User: The target is a histidine phosphatase family protein from Nitriliruptoria.

Target sequence: MPLLLLRHVHAGDRRSWDGDDRRRPASERGRRQAVGIVEQYADLPVRRILTSPYTRCVESVEPLAAARGVEVERDDALAEGVPLDVVHRLFAQAGPDAVLCSHGDVIGMVVRDLHDRGVDVGGPDGLRWAKGSTWLLAGADPRRPASVRYLPPPQRP

Starting antibody Fv, each chain numbered sequentially: VH: QVQLQQSGPELVRPGVSVKISCKGSGYTFTDYFMHWVKQSHAKSLEWIGVFIINADITNYNQKFKGRATMTVDKSSSTAYMELARLTSEDSAIYYCARAIFLSDIFLIMDYWGQGTSVTVSS VL: DIVLTQSPASLAVSLGQRATISCRASESLDMFDYILLNWFQQKPGQPPKLLISAASNLESGVPARFIGSGSGTDFSLNIHPVEEDDTAMYFCQQYFLGRFTFGGGTKLEIK

Computed backbone of the complex, before any changes:
Amino acid sequence: MPLLLLRHVHAGDRRSWDGDDRRRPASERGRRQAVGIVEQYADLPVRRILTSPYTRCVESVEPLAAARGVEVERDDALAEGVPLDVVHRLFAQAGPDAVLCSHGDVIGMVVRDLHDRGVDVGGPDGLRWAKGSTWLLAGADPRRPASVRYLPPPQRP
Amino acid sequence: QVQLQQSGPELVRPGVSVKISCKGSGYTFTDYFMHWVKQSHAKSLEWIGVFIINADITNYNQKFKGRATMTVDKSSSTAYMELARLTSEDSAIYYCARAIFLSDIFLIMDYWGQGTSVTVSS
Amino acid sequence: DIVLTQSPASLAVSLGQRATISCRASESLDMFDYILLNWFQQKPGQPPKLLISAASNLESGVPARFIGSGSGTDFSLNIHPVEEDDTAMYFCQQYFLGRFTFGGGTKLEIK
Repeated sequence: MPLLLLRHVHAGDRRSWDGDDRRRPASERGRRQAVGIVEQYADLPVRRILTSPYTRCVESVEPLAAARGVEVERDDALAEGVPLDVVHRLFAQAGPDAVLCSHGDVIGMVVRDLHDRGVDVGGPDGLRWAKGSTWLLAGADPRRPASVRYLPPPQRP
Repeated sequence: QVQLQQSGPELVRPGVSVKISCKGSGYTFTDYFMHWVKQSHAKSLEWIGVFIINADITNYNQKFKGRATMTVDKSSSTAYMELARLTSEDSAIYYCARAIFLSDIFLIMDYWGQGTSVTVSS
Repeated sequence: DIVLTQSPASLAVSLGQRATISCRASESLDMFDYILLNWFQQKPGQPPKLLISAASNLESGVPARFIGSGSGTDFSLNIHPVEEDDTAMYFCQQYFLGRFTFGGGTKLEIK
């Protein structure tokens, strides 16, 4: 009953984007990654999908949601800049087999916290959270997972 | 034309609270985060916390948690920071600073208020 | 968490010469394609102003005589030539995975 922490897919350069950054969409590369996530998760249970409300995060999970017949739930607890204790409360509420899509600062913060508490994240090179990548947190309590596994961003589908 | 206008100086006694305001203009207030920073007499800068305005979520430096309270009035584009149970060590200049992520992991604080001097004297 | 150590604490430089300010981080600030270090200038009686982002990117309106460099744990701000208007405190600052810290500051004076 894993928790899947997904960093949103490639979304281009903010400095090239005019307007509200929360609406900056996935790039063409990012959209291909989002389709690749469907295949990457094919053998994983997906009961629930929660995402940061930012457009690039929503678009990262829309193909998966469509393929699995699961609603996309927007949750501000996954937005940029949110603190670890807010994210941990969401872990408790998400339930089994959930996908949580968020941003690099949030994903990085979660993984670094696990590393600092002695969870094996794959040694020094295990501190990764590339755009479109997934951390699988296994066990009954995702704040204290029994094990974690890194799924790199899907290659071109 | 981006401006952050803070409330005026405060002279207060130990044990009371102070509430500082920071009004943003010249930009869409809810598109940015609002940070608060303390600058002590020794000129060192200390982060107090951030209000994530679009999400109504706060994050505090542990040192200030329980004493600092950040709030926002979106209709007036004004952020507030209240600091309770003041001591002489709280005498400082307090700044608001807006911030944005340029990428998911890279944040800048691009505009600061003029600062609010708080003097705690017995 | 991440400690930023600036040196020197103060420095006096003749007009037209070079000022060099150092910032050392307790752990690497390299993250993927980014270097998570900024520089601020604070002139007397004014708030801090963002000068350089991402170790070396000059902010709009900042003169080219300000040059930021470095990566990993070692960073510097060079000012050449130093002008009267450069009298200020200079701070390095980082944001790394929810952790904000500032260096202790360097006071630059023109002698």

Expert: All structures and outcomes here are computed predictions, and none is an assay measurement.

User: What happens with two light chain swaps, Y to R at position 34 and L to I at position 97?

Expert: The variant scores far below the starting design, which stays in place. Light Y34 in CDR-L1 has no lasting contact with the target, while light L97 in CDR-L3 lies against a target helix at G108, M109 and R112. After the swaps, the complex cannot be modelled reliably, so there are no new contacts to read and neither swap can be singled out.

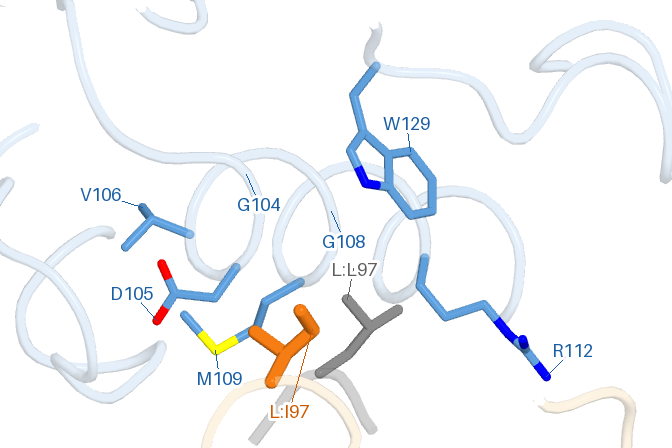
The light L to I swap at position 97 near target G108, M109 and R112, with the old side chain gray, the new one orange and target residues blue. Here and below, any dashes link polar atoms that lie close in one sampled model; some don't hold up in repeat predictions, and the text doesn't count them.

User: What about D to E at position 31 of the heavy chain?

Expert: Predicted affinity rises, making this the best design so far. In CDR-H1, heavy D31 forms a salt bridge with target R22 but also rests against the similarly charged target D20. The longer E31 stays beside D20 and gives up the bridge, while heavy T30 gains a hydrogen bond to R22. That new bond may help, but the contacts do not clearly explain the gain.

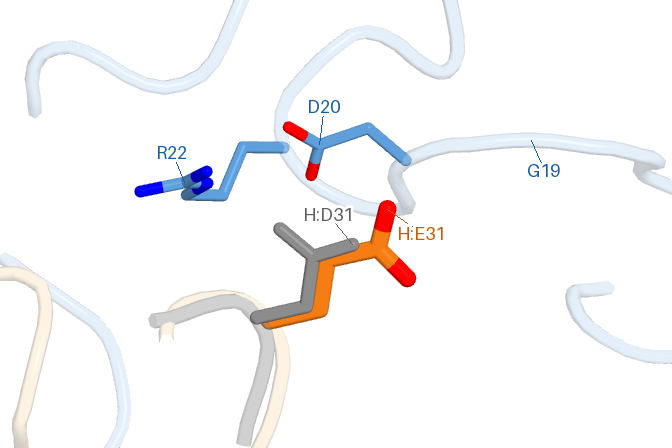
The heavy D to E swap at position 31, with target G19, D20 and R22.

User: With heavy E31 kept, how does light L to K at position 97 fare?

Expert: It is predicted to be very harmful, and leucine stays. Light L97 covers target G108, M109 and R112, whereas the lysine variant yields no trustworthy model of the complex. A positive charge is plausibly a poor match for a largely nonpolar patch bordered by an arginine.

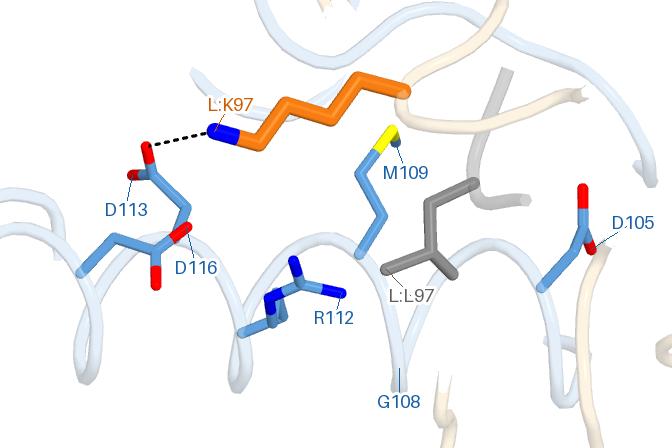
The light L to K swap at position 97, with target G108, M109, R112 and D113.

User: And heavy N to D at position 59?

Expert: Predicted affinity is about unchanged, so the swap is not kept. Both side chains sit against target P83 from CDR-H2. They are alike in shape, and proline offers no charge for aspartate to pair with. Elsewhere, heavy D104 loses its hydrogen bond to target H8, at no evident cost.

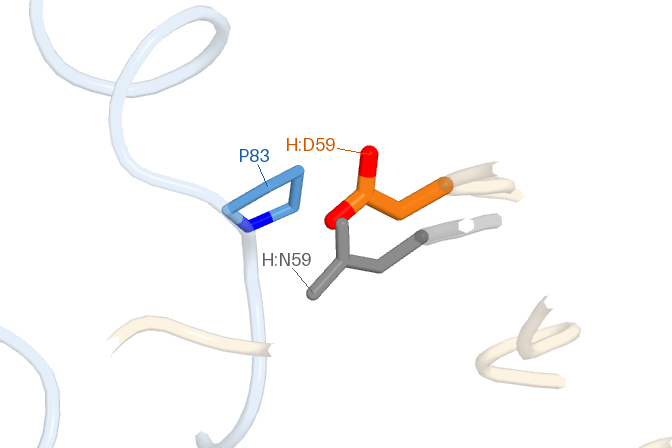
The heavy N to D swap at position 59, with target P83.

User: What comes of heavy A to V at position 55 together with heavy I to F at position 100?

Expert: This variant scores above the best design so far and replaces it. In CDR-H2, heavy A55 touches target D76, and valine reaches A79 as well. In CDR-H3, heavy I100 only grazes target R14 and D21, whereas phenylalanine settles against R14, a residue whose flat charged group often suits an aromatic ring. The bond from heavy T30 to target R22 disappears. Fuller packing probably explains the gain, though either swap or both could be responsible.

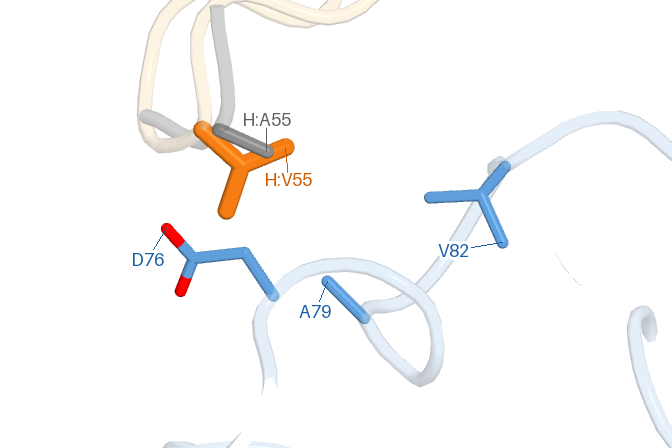
The heavy A to V swap at position 55, with target D76, A79 and V82.

User: On that design, what does light L to I at position 97 do alone?

Expert: Predicted affinity falls, so leucine is retained. Light L97 now touches target G108, M109, R112 and W129, but isoleucine keeps only M109 and R112. Branching nearer the backbone may fit this surface less well. Heavy I105 picks up target W129 and light F96 picks up R112, but heavy I57 leaves target V82, and light E27 comes near another acid, target D116.

The drop is milder than in the first variant. That casts suspicion on the arginine at light 34, although the backgrounds differ.

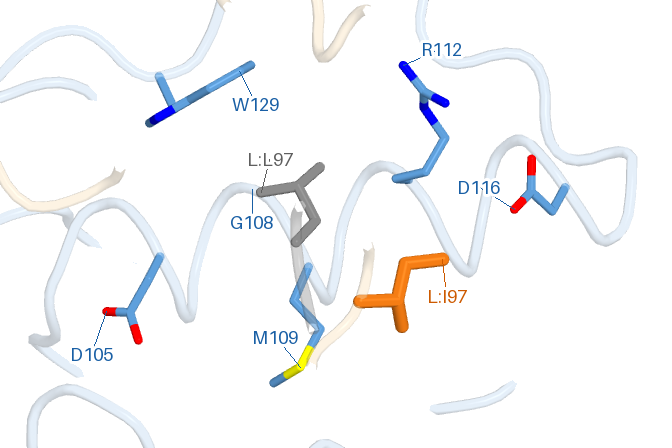
The light L to I swap at position 97, with target G108, M109, R112 and W129.

User: How about heavy T to D at position 58?

Expert: The swap is predicted to be harmless but brings no gain, and it is left out. Threonine and aspartate at this CDR-H2 position both just brush target P83, so the added charge probably has little to act on.

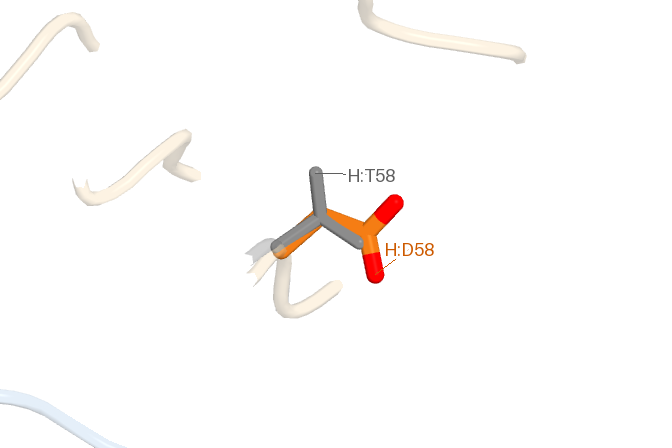
The heavy T to D swap at position 58, with no target residue near enough to be drawn.

User: Suppose the heavy chain takes F to L at position 33 and F to V at position 101?

Expert: Predicted affinity falls sharply, and both phenylalanines stay. Heavy F33 in CDR-H1 and heavy F101 in CDR-H3 lie against the target loop at E80 and G81. With the smaller side chains, no dependable binding arrangement emerges. Glycine leaves the backbone exposed, and broad rings may cover it better, but this pair of swaps cannot show which ring matters more.

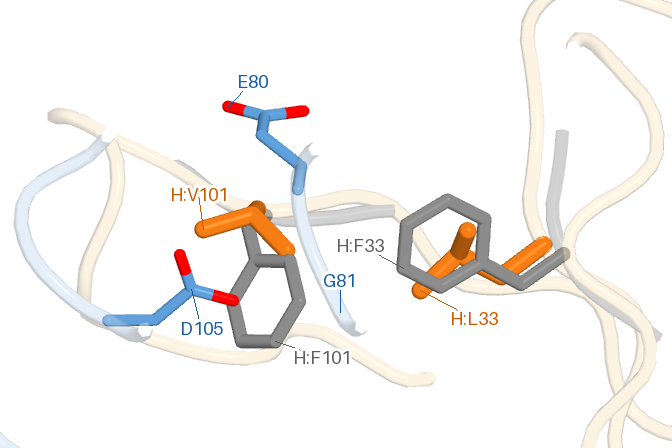
The heavy swaps F to L at position 33 and F to V at position 101, with target E80, G81 and D105.

User: What does light F to E at position 32 do?

Expert: It is predicted to be helpful, and the variant becomes the best design so far. Light F32 in CDR-L1 leans on target R128 and W129. Glutamate trades those contacts for a salt bridge with target R7, which also pairs with heavy D104. This basic part of the target appears to reward a complementary charge more than the ring's packing.

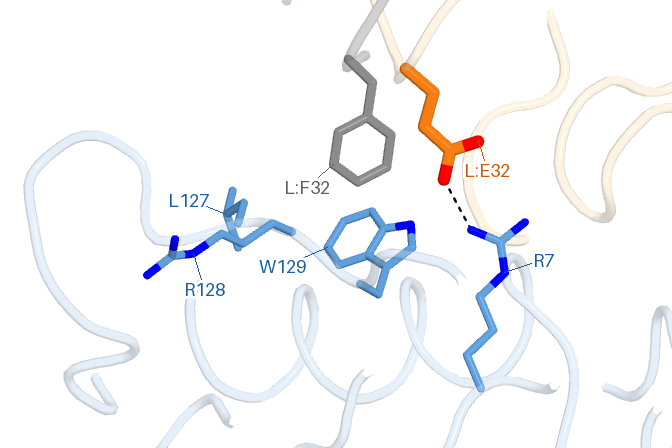
The light F to E swap at position 32, with target R7, R128 and W129.

User: Carrying light E32 forward, what about heavy D to P at position 104?

Expert: That scores far below the best design so far and is dropped. From CDR-H3, heavy D104 forms salt bridges with target R7 and R56 and hydrogen bonds with H8, H103 and the backbone of G104, despite the nearby negative charge of target E80. Its own backbone also bonds to that of target D105. The proline variant cannot be placed on the target with any certainty. Proline lacks both the carboxylate and a backbone NH, so it probably dismantles this network.

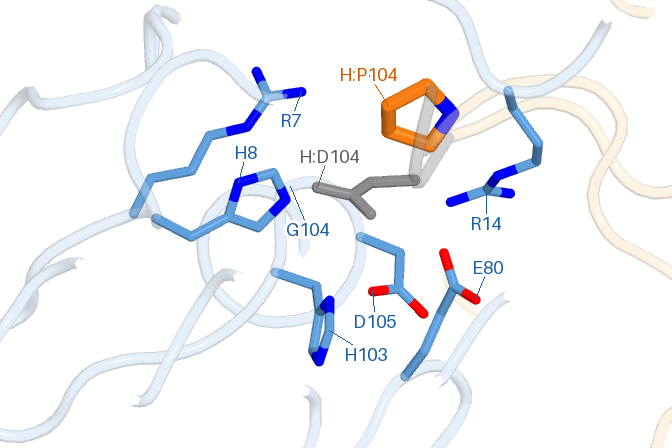
The heavy D to P swap at position 104, with target R7, H8, H103, G104 and D105.

User: How do heavy V to H at position 55 and heavy I to H at position 105 fare together?

Expert: The pair is predicted to be strongly harmful, and neither is kept. Heavy H55 retains valine's contacts with target D76 and A79 and adds a hydrogen bond to D76. Heavy H105 in CDR-H3 retains isoleucine's contact with target G104, and also touches and hydrogen bonds to W129.

Elsewhere, heavy D104 gains packing against target R7, and heavy N54 switches its hydrogen bond from target Y54 to R22. However, heavy F33 loses target E80 and heavy I57 loses target V86. The polar rings may disturb the surrounding fit by more than their new bonds repay.

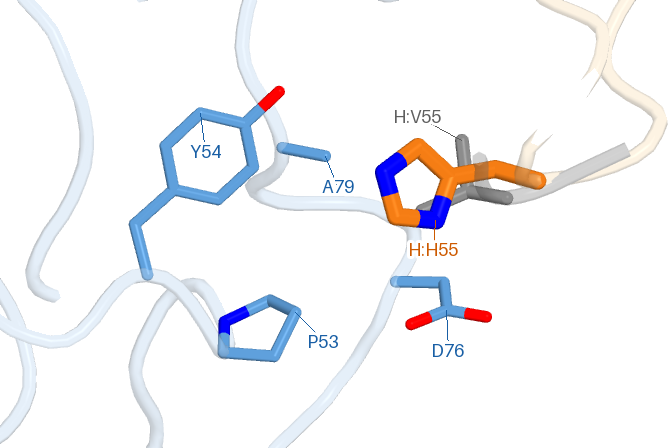
The heavy V to H swap at position 55, with target Y54, D76 and A79.

User: And heavy F to N at position 33 with heavy S to R at position 103?

Expert: Predicted affinity falls steeply, so the design stays as it is. Heavy N33 makes no consistent contact, leaving behind the ring's hold on target E80 and G81. In CDR-H3, heavy R103 keeps serine's backbone hydrogen bond to target R7 and gains a salt bridge with D13, but the hydrogen bond to target K131 gives way to two positive charges side by side. Light E59 also gains a bridge to target R15. The lost ring, the repulsion or both may outweigh the new bridges.

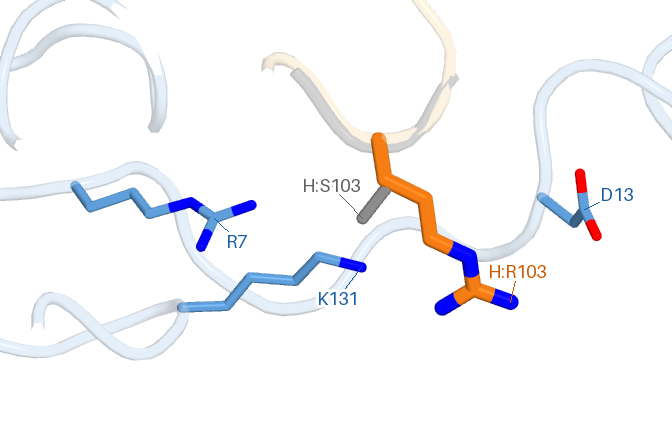
The heavy S to R swap at position 103, with target R7, D13 and K131.

User: What about heavy V to I at position 55 plus heavy D to N at position 104?

Expert: This variant scores far below the best design so far and is set aside. Heavy I55 touches target D76 but loses A79. Heavy N104 hydrogen bonds to target R7, H8 and E80 and preserves the backbone bonds, yet it lacks aspartate's salt bridges to R7 and R56 and its hydrogen bond to H103. Heavy N54, I57 and F101 also lose contacts with target Y54, V82 and G81, respectively. The missing charge is a likely cause, though the swap at heavy 55 may contribute.

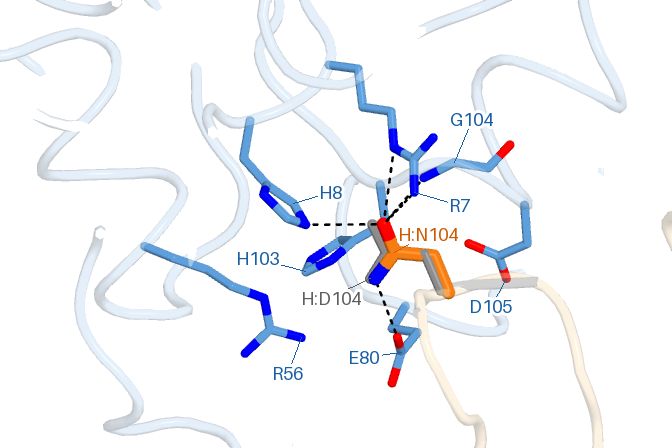
The heavy D to N swap at position 104, with target R7, H8, R56, E80 and H103.

User: What is the effect of light Y to H at position 95?

Expert: Predicted affinity falls, and tyrosine remains. Light Y95 in CDR-L3 now only skims target D105, and histidine has no stable target contact. Heavy S103 also loses its hydrogen bonds to target R7 and K131, which suggests that the tyrosine helps hold CDR-H3 in position.

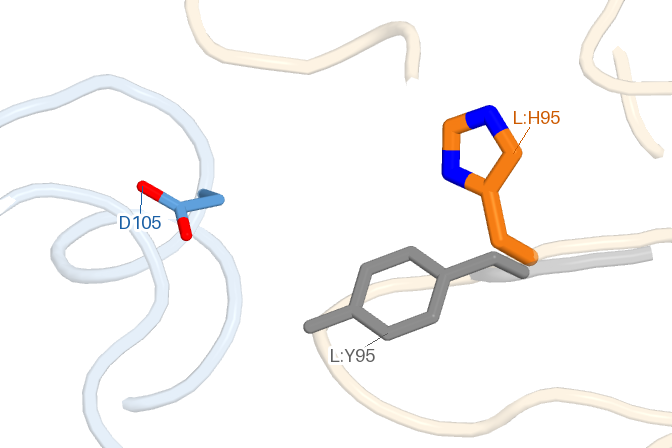
The light Y to H swap at position 95, with target D105.

User: And heavy I to L at position 52?

Expert: It scores about level with the best design so far, so isoleucine stays. Either nonpolar side chain in CDR-H2 meets target G81 and V82. Heavy F33 loses its contacts with target E80 and G81 without a clear penalty, so those contacts alone may not explain the large drops in the variants that replace it.

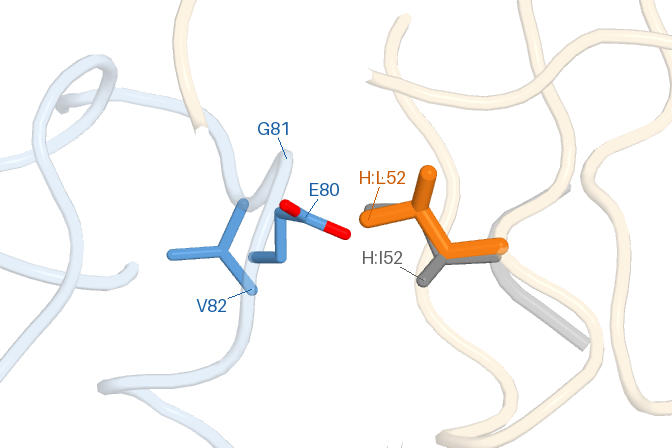
The heavy I to L swap at position 52, with target E80, G81 and V82.

User: What happens with light E to D at position 32 and light L to Y at position 97?

Expert: Together they are predicted to be harmful, and neither is adopted. The shorter light D32 preserves the salt bridge with target R7. Light Y97 keeps leucine's contacts with target G108, R112 and W129 but loses D105 and M109, and heavy D104 loses its packing against target G104. A poorer fit of the bulky ring is plausible, but the shorter acid cannot be ruled out.

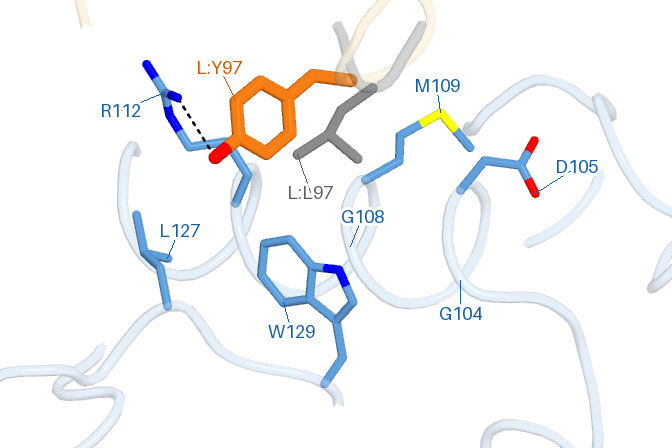
The light L to Y swap at position 97, with target D105, G108, M109, R112 and W129.

User: Which design is best overall, and what does this target want from a binder?

Expert: The best design carries heavy E31, V55 and F100 with light E32. It scores far above the start, and its interface is predicted with confidence.

Final sequences: VH: QVQLQQSGPELVRPGVSVKISCKGSGYTFTEYFMHWVKQSHAKSLEWIGVFIINVDITNYNQKFKGRATMTVDKSSSTAYMELARLTSEDSAIYYCARAFFLSDIFLIMDYWGQGTSVTVSS VL: DIVLTQSPASLAVSLGQRATISCRASESLDMEDYILLNWFQQKPGQPPKLLISAASNLESGVPARFIGSGSGTDFSLNIHPVEEDDTAMYFCQQYFLGRFTFGGGTKLEIK

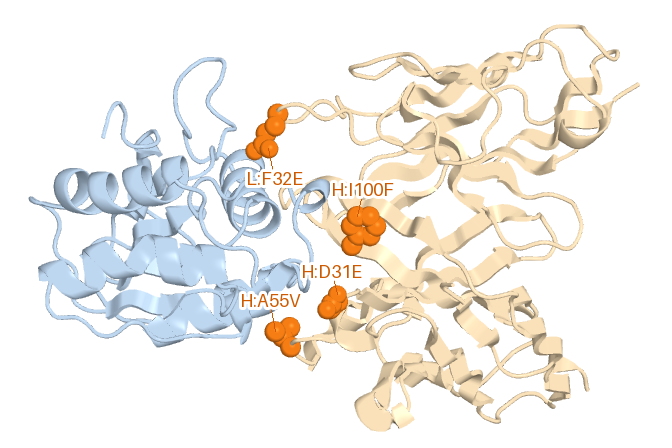
The whole final complex, with the target pale blue, the binder pale orange and side chains that differ from the start as orange spheres.

The predictions favor acidic side chains facing the target's basic pocket: aspartate at heavy 104 for R7 and R56, and glutamate at light 32 for R7. Beside them, the small polar heavy S103 bonds to target R7 and K131, apparently supported by light Y95.

Around that center, they favor close nonpolar packing. Leucine at light 97 suits the target helix at G108, M109 and R112. The best design keeps phenylalanines at heavy 33 and 101 over target E80 and G81, and benefits from the combination of heavy V55 near target D76 and A79 with heavy F100 against target R14. Glutamate is preferred to aspartate at heavy 31, while heavy 52, 58 and 59 tolerate the swaps tried.

The predictions argue against proline at heavy 104, lysine or isoleucine at light 97, and histidine at light 95. With less certainty, because the swaps come in pairs, they also disfavor neutralizing heavy D104, shrinking heavy F33 or F101, and putting arginine at heavy 103 or histidines at heavy 55 and 105. New hydrogen bonds and salt bridges do not appear to pay when the surrounding fit suffers.